# A nanobody against a bacterial ubiquitin Mut7-C domain-containing protein

The surface this nanobody covers on its target, a bacterial ubiquitin Mut7-C domain-containing protein, consists mainly of beta strands, their adjoining loops and the C-terminal tail. It mixes aromatic and aliphatic side chains with a few charges.

Target: MVKVKLHLHLARFGEMGNKEFTINYEENMTLESLLKKLRIPKEEVGMFVVNGRWQDKNYIILDKDSIEIFPVYLGG

Starting nanobody: QVQLVESGGGSVQAGGSLRLSCVASGDTFRIFLMGWFRQAPGKEREGVAALLVEDGRTYYADSVKGRFTVSLDNAKNTVYLQMNSLKPEDTALYYCAAMVLLSSSDSDENYFQYWGQGTQVTVSA

In silico complex, binder last:
Amino acid sequence: MVKVKLHLHLARFGEMGNKEFTINYEENMTLESLLKKLRIPKEEVGMFVVNGRWQDKNYIILDKDSIEIFPVYLGG
Amino acid sequence: QVQLVESGGGSVQAGGSLRLSCVASGDTFRIFLMGWFRQAPGKEREGVAALLVEDGRTYYADSVKGRFTVSLDNAKNTVYLQMNSLKPEDTALYYCAAMVLLSSSDSDENYFQYWGQGTQVTVSA
Repeated sequence: MVKVKLHLHLARFGEMGNKEFTINYEENMTLESLLKKLRIPKEEVGMFVVNGRWQDKNYIILDKDSIEIFPVYLGG
Repeated sequence: QVQLVESGGGSVQAGGSLRLSCVASGDTFRIFLMGWFRQAPGKEREGVAALLVEDGRTYYADSVKGRFTVSLDNAKNTVYLQMNSLKPEDTALYYCAAMVLLSSSDSDENYFQYWGQGTQVTVSA
């Protein structure tokens, strides 16, 4: 199982509307492919954190990973 | 509006240190996340370090962990990036960014991300 936390408005893409949830581990799944699975537009994501480390979209998710996803906007 | 102003960039030899500062100013609001990004010529902008303001958690890219430290001085609304053991590969334009909440409710989606204009860091061999 992989833990996922969606920050701020990204929480609306969560499983059953929850900002924190788990997903099944899948071999060779990247953070980018996770976004597609969750239907999160890639342009709404500013930062991926895995097990407390900032990772890029090409990080390959491991079983029991804890993932946090933060949004980004271009402001004012 | 929030304005972010970086300072502290410059040229150093490999193995040297620099300390970047980012001062946030503007109207009253809550800063959720502050961080540093960098962009080298011909490359995409990449995240370097970030600090979650509510509890002080810090996050680092693998390429800088152990060498860079991000910190916050709440009294001065200033985020620092201490860069030690610098390498030529660290040469880039460094940007400060802040994610700001406009209301007390997280569910309102009222937030903005602000960027500084960047400060150049050049590390020679």

All structures and binding outcomes here are computed, and none has been tested at the bench. Numbering runs sequentially along each chain, without an antibody numbering scheme. Every swap is in the binder, and each mutant is built on and compared with the working design, the best so far.

## CDR3 and the flanking loops

In this model, Y111F+Y114H appears to leave the binder no better or worse at binding. In CDR3, Tyr111 lies against the target's Leu8, His9, Pro71 and Tyr73 and hydrogen-bonds to His9. Phe111, lacking the hydroxyl, merely grazes target Leu74, while position 114 stays marginal near Gly76. The contacts do not explain why this loss costs so little. The starting design stays.

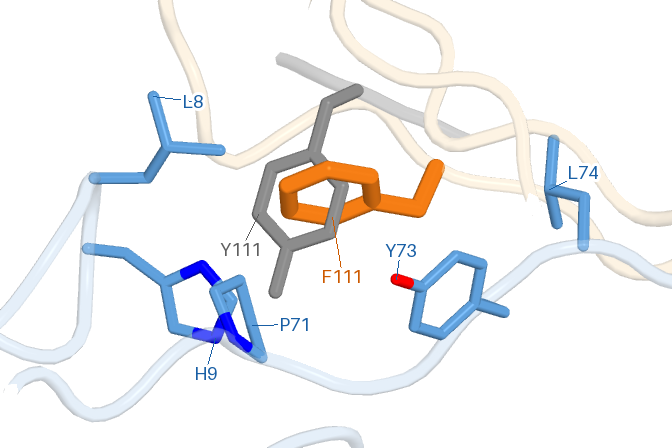
Y111F near target Leu8, His9, Pro71, Tyr73 and Leu74, with the old side chain gray, the new one orange and target residues blue. Only one of the repeated predictions is pictured each time, with dashes for its possible hydrogen bonds; a bond that most other predictions lack is treated as absent in the text.

For A50I+Q113Y, predicted target engagement falls. Ala50 in CDR2 touches the target's Met47 and Trp54, and Gln113 in CDR3 meets its Val72 and Tyr73. Both replacements are bulkier and may crowd these sites, but the mutant cannot be placed reliably and is dropped.

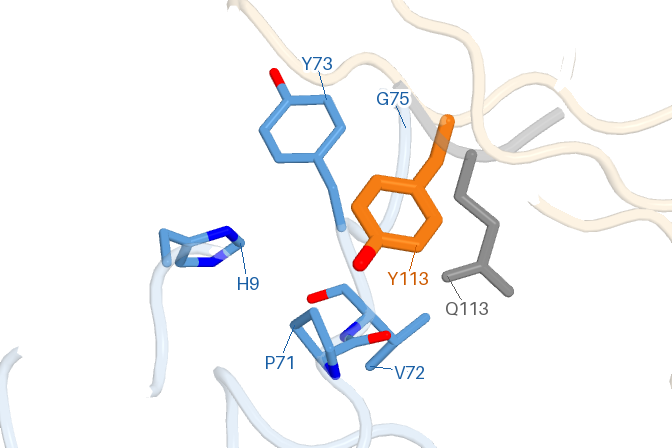
Q113Y beside target Pro71, Val72 and Tyr73.

Following Y59S+Y111F, the complex is predicted to bind less well. Tyr59 in CDR2 rests on the target's Val49 and Gly52, a patch serine is probably too short to cover. The mutant's pose is uncertain, but Y111F was tolerated alongside Y114H, so suspicion falls on position 59.

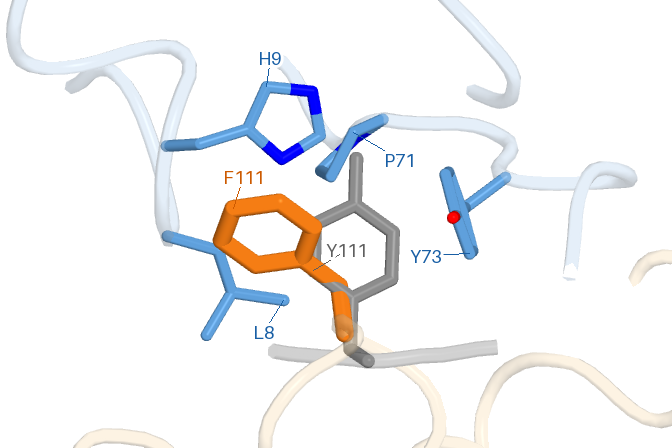
Y111F with target Leu8, His9, Pro71 and Tyr73.

Y59D+Y111H appears to weaken binding in the model. Aspartate would bring a charge to the target's nonpolar Val49, and histidine offers a smaller, more polar ring to its Leu8 and Pro71. With no dependable structure, either could be responsible, and both tyrosines stay.

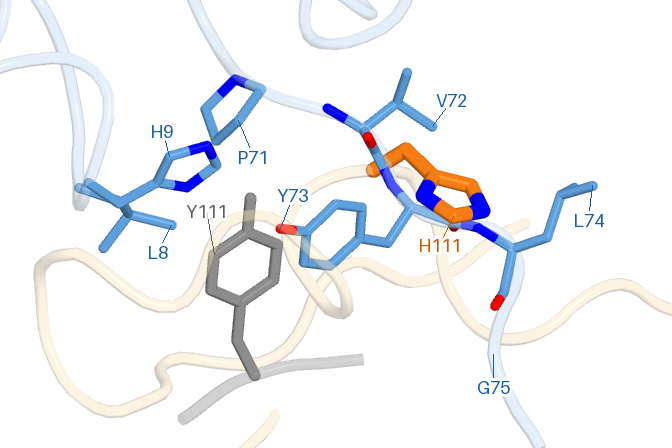
Y111H, laid onto the working design's pose, near target Leu8, His9, Pro71 and Tyr73.

The computed effect of F32L+E109H is reduced engagement. Phe32 in CDR1 contacts the target's Leu8 and Phe70, while Glu109 in CDR3 leans on its His9. Losing the aromatic face or the acidic side chain might matter, but the new arrangement is unresolved and neither swap is kept.

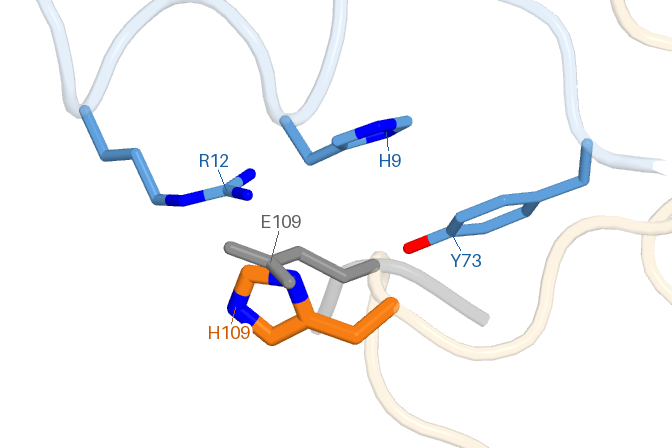
E109H near target His9, Arg12 and Tyr73.

## CDR2 and the rings facing the target's strands

After R57K+Y59L, modelled binding is impaired. Arg57 forms a salt bridge with the target's Glu68, close to the like charge of its Lys5. Lysine keeps the charge but has fewer ways to hydrogen-bond, and leucine lacks Tyr59's flat ring and hydroxyl. No trustworthy pose separates these possibilities, and the pair is set aside.

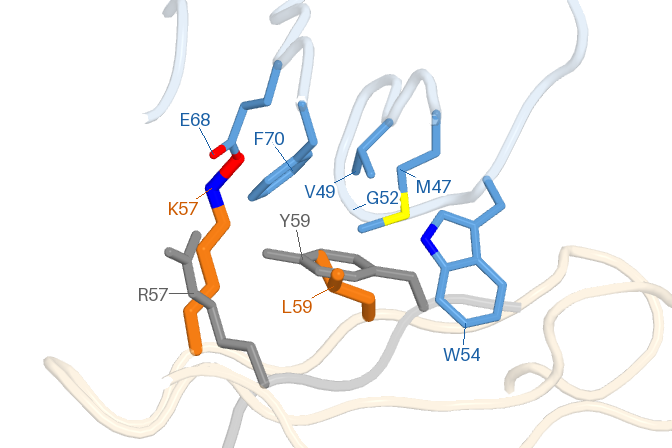
R57K+Y59L with target Val49, Gly52, Trp54, Glu68 and Phe70.

In this model, F32Y+M99F appears to make the binder better at binding. Tyr32 keeps the target's Leu8 and trades Phe70 for His7, to which it hydrogen-bonds. In CDR3, Met99 touched only target Pro71, whereas Phe99 also reaches Leu8 and Tyr73.

Elsewhere, binder Leu52 meets His7, Glu54 forms a salt bridge with Lys5, and Trp115 reaches Gly75, although Leu33 and Ala50 lose contacts. An added polar anchor and broader nonpolar coverage could both contribute. This becomes the working design.

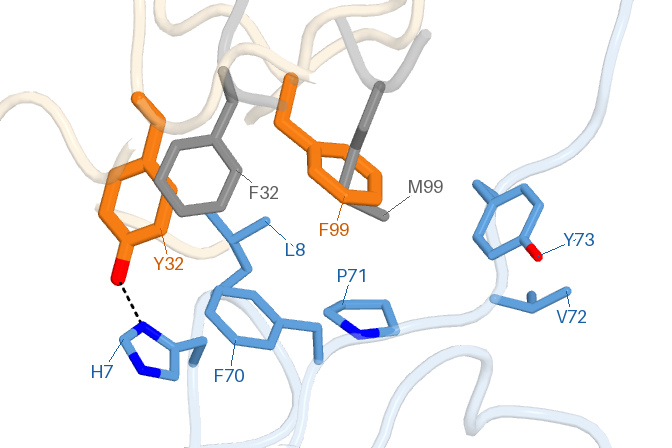
F32Y+M99F among target His7, Leu8, Phe70, Pro71 and Tyr73.

With L52P+Y59S, predicted engagement drops sharply. Leu52 covers the target's His7, and Tyr59 now spans its Val49, Gly52 and Phe70 while hydrogen-bonding to Glu68. Proline may distort CDR2 and serine would give up that reach, though the mutant has no reliable pose to confirm this.

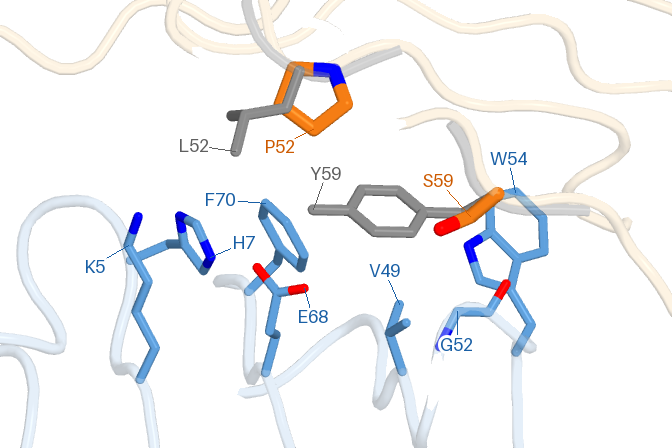
L52P+Y59S, laid onto the working design's pose, near target His7, Val49, Glu68 and Phe70.

Following Y59L+F99H, the complex shows weaker computed binding. Leucine cannot reproduce Tyr59's hydrogen bond to target Glu68, and histidine puts a polar ring where Phe99 meets the target's Leu8, Pro71 and Tyr73. Both are plausible costs, but the placement is uncertain. The working design stands.

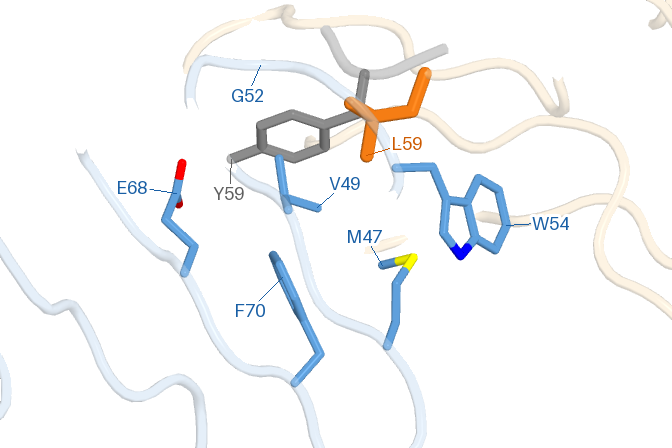
Y59L beside target Val49, Gly52, Glu68 and Phe70.

L33G+Y111H appears to leave the modelled binder far worse at binding. Glycine removes the CDR1 side chain touching the target's Phe70 and may loosen the loop. Histidine may not match Tyr111's fit against target Leu8 and His9. The model finds no convincing arrangement, and neither swap is retained.

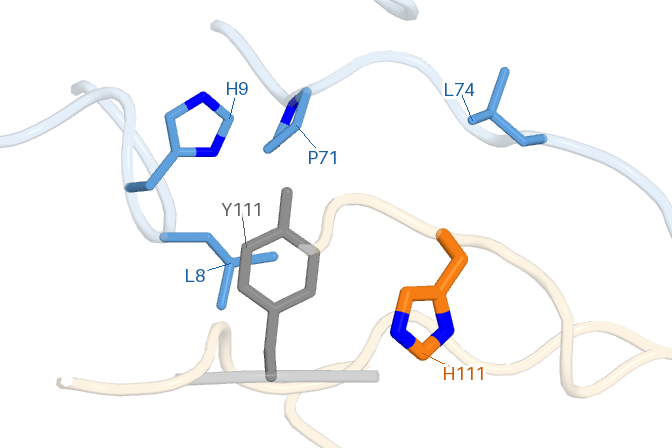
Y111H, superposed on the working design's pose, with target Leu8, His9, Pro71 and Leu74.

## The target's tail and its central face

The predicted effect of F112L+Q113V is improved engagement. Phe112 has no consistent partner in the working design, while Leu112 settles against the target's Gly75 and Gly76. Gln113 hydrogen-bonded to the backbone of target Val72 and Leu74. Val113 keeps the contacts with Tyr73 and Leu74 and pairs its own backbone with Leu74 and Gly76.

Valine favors an extended backbone, which may help CDR3 lie along the tail like a beta strand. Binder Tyr60 also gains a backbone hydrogen bond to target Gly52, though Tyr111 loses its bond to His9. Both swaps are carried forward.

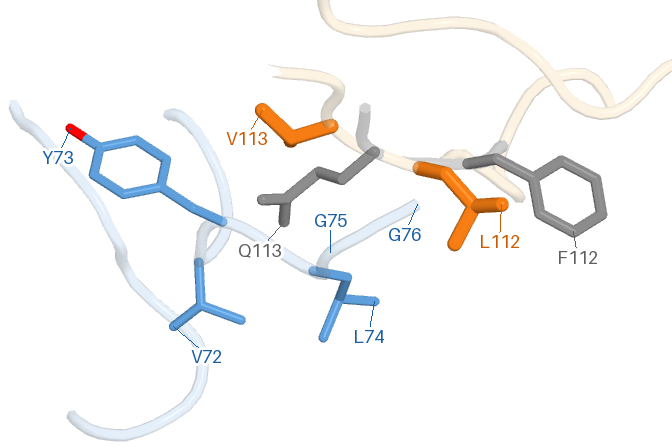
F112L+Q113V along the target's tail from Val72 to Gly76.

After Y59F+Y114H, predicted binding is impaired. Phe59 still covers the target's Val49, Gly52 and Phe70, but loses Trp54 and the hydrogen bond to Glu68. His114 gives up Tyr114's contact with target Gly76, and binder Tyr60 loses its bond to Gly52. This suggests a role for Tyr59's hydroxyl without isolating it. Both tyrosines remain.

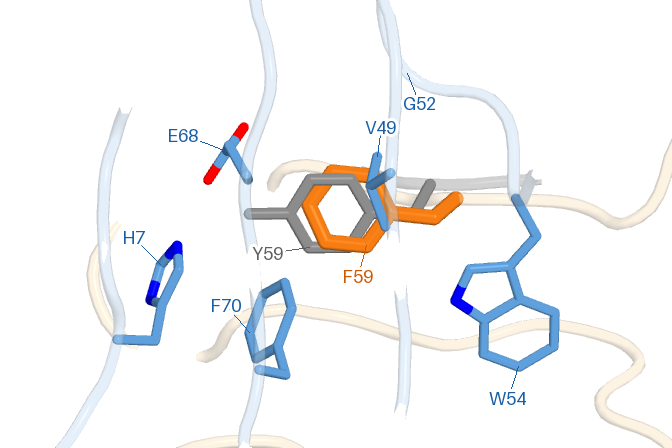
Y59F with target Val49, Gly52, Trp54, Glu68 and Phe70.

In this model, L33M+F99Y appears to make binding far worse. Met33 adds the target's Met47 to the existing Phe70 contact. Tyr99 keeps target Tyr73, exchanges Met47 for Leu8 and Pro71, and hydrogen-bonds to Pro71's backbone.

These local gains do not explain the outcome. The binder may have shifted, since its Arg57 fits less closely against Glu68, Tyr60 loses the Gly52 bond, and Tyr111 leaves Leu74. The mutant is dropped.

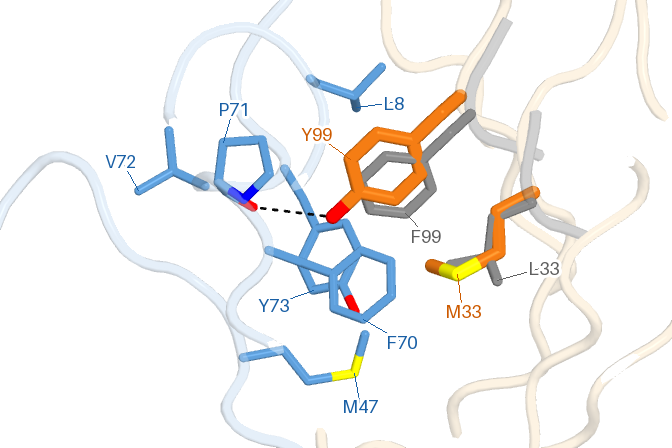
L33M+F99Y among target Leu8, Met47, Phe70, Pro71 and Tyr73.

For L33F+L52S, computed engagement is greatly reduced. Phe33 reaches the target's Met47 as well as Phe70, but Ser52 abandons Leu52's contact with His7. Binder Glu54 and Asp55 gain salt bridges to target Lys19 and Lys5, respectively, while Tyr60 loses its backbone bond to Trp54 and Val113 its side-chain contact with Leu74. Exposed salt bridges seem poor compensation for that lost fit, and the working design stands.

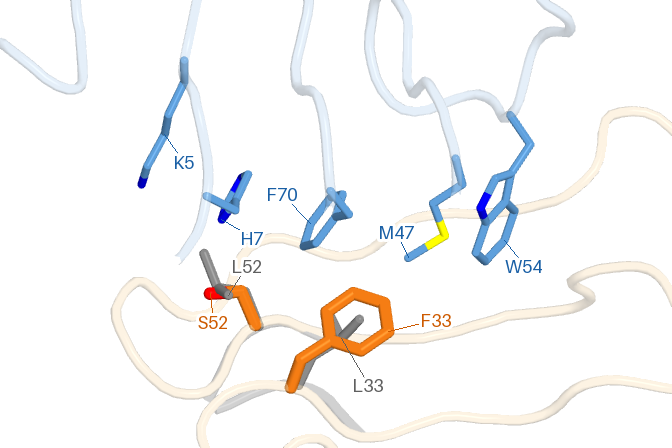
L33F+L52S near target His7, Met47, Trp54 and Phe70.

Following A50V+V113A, the complex is predicted to bind much less well. Valine adds bulk where Ala50 meets the target's Trp54. Alanine at 113 could still make backbone bonds, but offers less surface to target Tyr73 and Leu74. The pose is too uncertain to tell crowding from lost coverage.

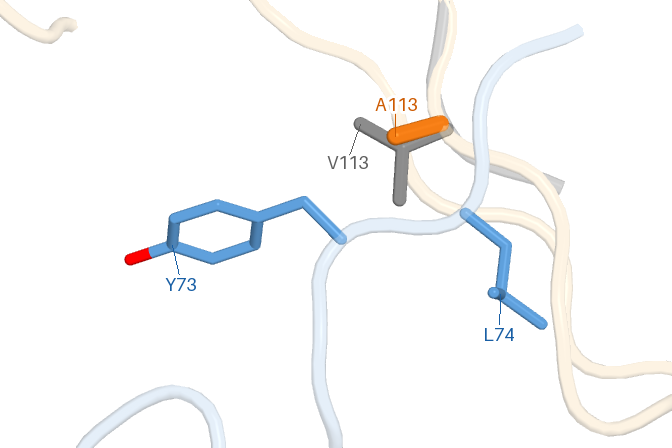
V113A, laid onto the working design's pose, beside target Tyr73 and Leu74.

A50L+Y59G appears to leave the binder far weaker in the model. Leucine again enlarges the residue facing target Trp54, and glycine strips away the ring spanning the target's Val49, Glu68 and Phe70. No credible pose emerges to show whether either matters more, and Ala50 and Tyr59 stay.

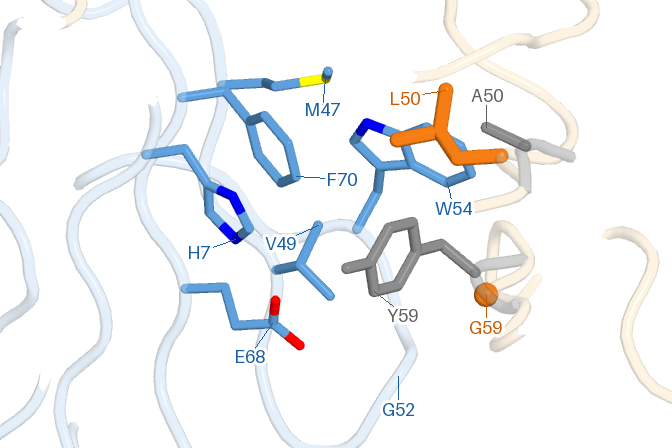
A50L+Y59G, superposed on the working design's pose, with target Met47, Val49, Trp54, Glu68 and Phe70.

## CDR3 between His9 and the tail

With T58L+E109S, predicted engagement improves. Position 58 in CDR2 only brushes the target's Gly52, before and after. Glu109 lay against target Leu8 and His9, whereas Ser109 makes a backbone-to-backbone hydrogen bond with His9. A small side chain may let the loop approach more closely, although Leu58 could contribute indirectly.

Binder Asp62 gains contacts with target Arg53 and Gln55, and Leu101 with Leu8, while Tyr32, Leu33 and Phe37 each give up some contact. This mutant becomes the working design.

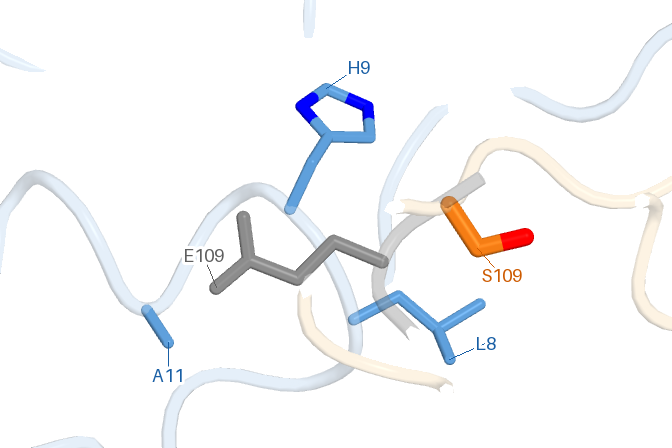
E109S beside target Leu8, His9 and Ala11.

Following Y111V+V113T, computed binding is severely impaired. Tyr111 contacts the target's Leu8, Pro71 and Tyr73 and hydrogen-bonds to the backbone at Pro71 and Leu74, while Val111 retains only Tyr73. Threonine is shaped like valine but polar, and Thr113 keeps the backbone bond to Leu74 while losing Tyr73 and Gly76. Binder Ser109 also lets go of His9, suggesting a wider loosening of CDR3. Neither swap is kept.

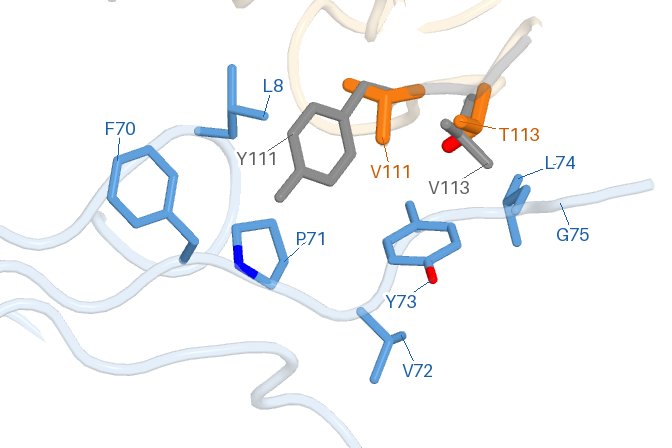
Y111V+V113T among target Leu8, Pro71, Tyr73, Leu74 and Gly75.

## The interface as a whole

The best design carries F32Y+T58L+M99F+E109S+F112L+Q113V. It is predicted to bind far better than the starting nanobody, and its interface is modelled with confidence.

Final nanobody: QVQLVESGGGSVQAGGSLRLSCVASGDTFRIYLMGWFRQAPGKEREGVAALLVEDGRLYYADSVKGRFTVSLDNAKNTVYLQMNSLKPEDTALYYCAAFVLLSSSDSDSNYLVYWGQGTQVTVSA

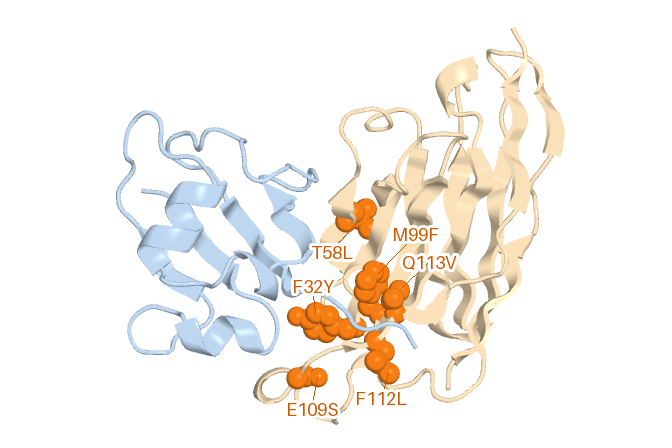
The whole final complex, with the target pale blue, the binder pale orange and side chains that differ from the start as orange spheres.

Because the swaps came in pairs, preferences at single positions are inferences. Along the target's tail, the predictions favor an extended CDR3 that bonds to the backbone of Leu74 and Gly76, with nonpolar Leu112 and Val113. Beside it, they favor large rings: binder Tyr111 against Leu8, Pro71 and Tyr73, and Phe99 against Met47 and Tyr73. Near the target's histidines, they favor a small Ser109 at His9, with hydrogen-bonding Tyr32 and nonpolar Leu52 at His7.

Across the strands, the predictions favor Tyr59, whose ring covers the target's Val49, Trp54 and Phe70 while its hydroxyl reaches Glu68. Binder Tyr60 adds backbone bonds to Gly52 and Trp54, and a small Ala50 fits against Trp54. Salt bridges complete the interface, joining binder Glu54, Arg57 and Asp62 to target Lys5, Glu68 and Arg53, respectively.

The predictions argue against replacing Tyr59, Leu33 or Leu52, enlarging Ala50, making position 99 more polar, or putting histidine or valine at 111. At 113, they favor valine over smaller, more polar or aromatic choices. They also give little reward for new local contacts that come at the expense of the backbone pairing on either side of the interface.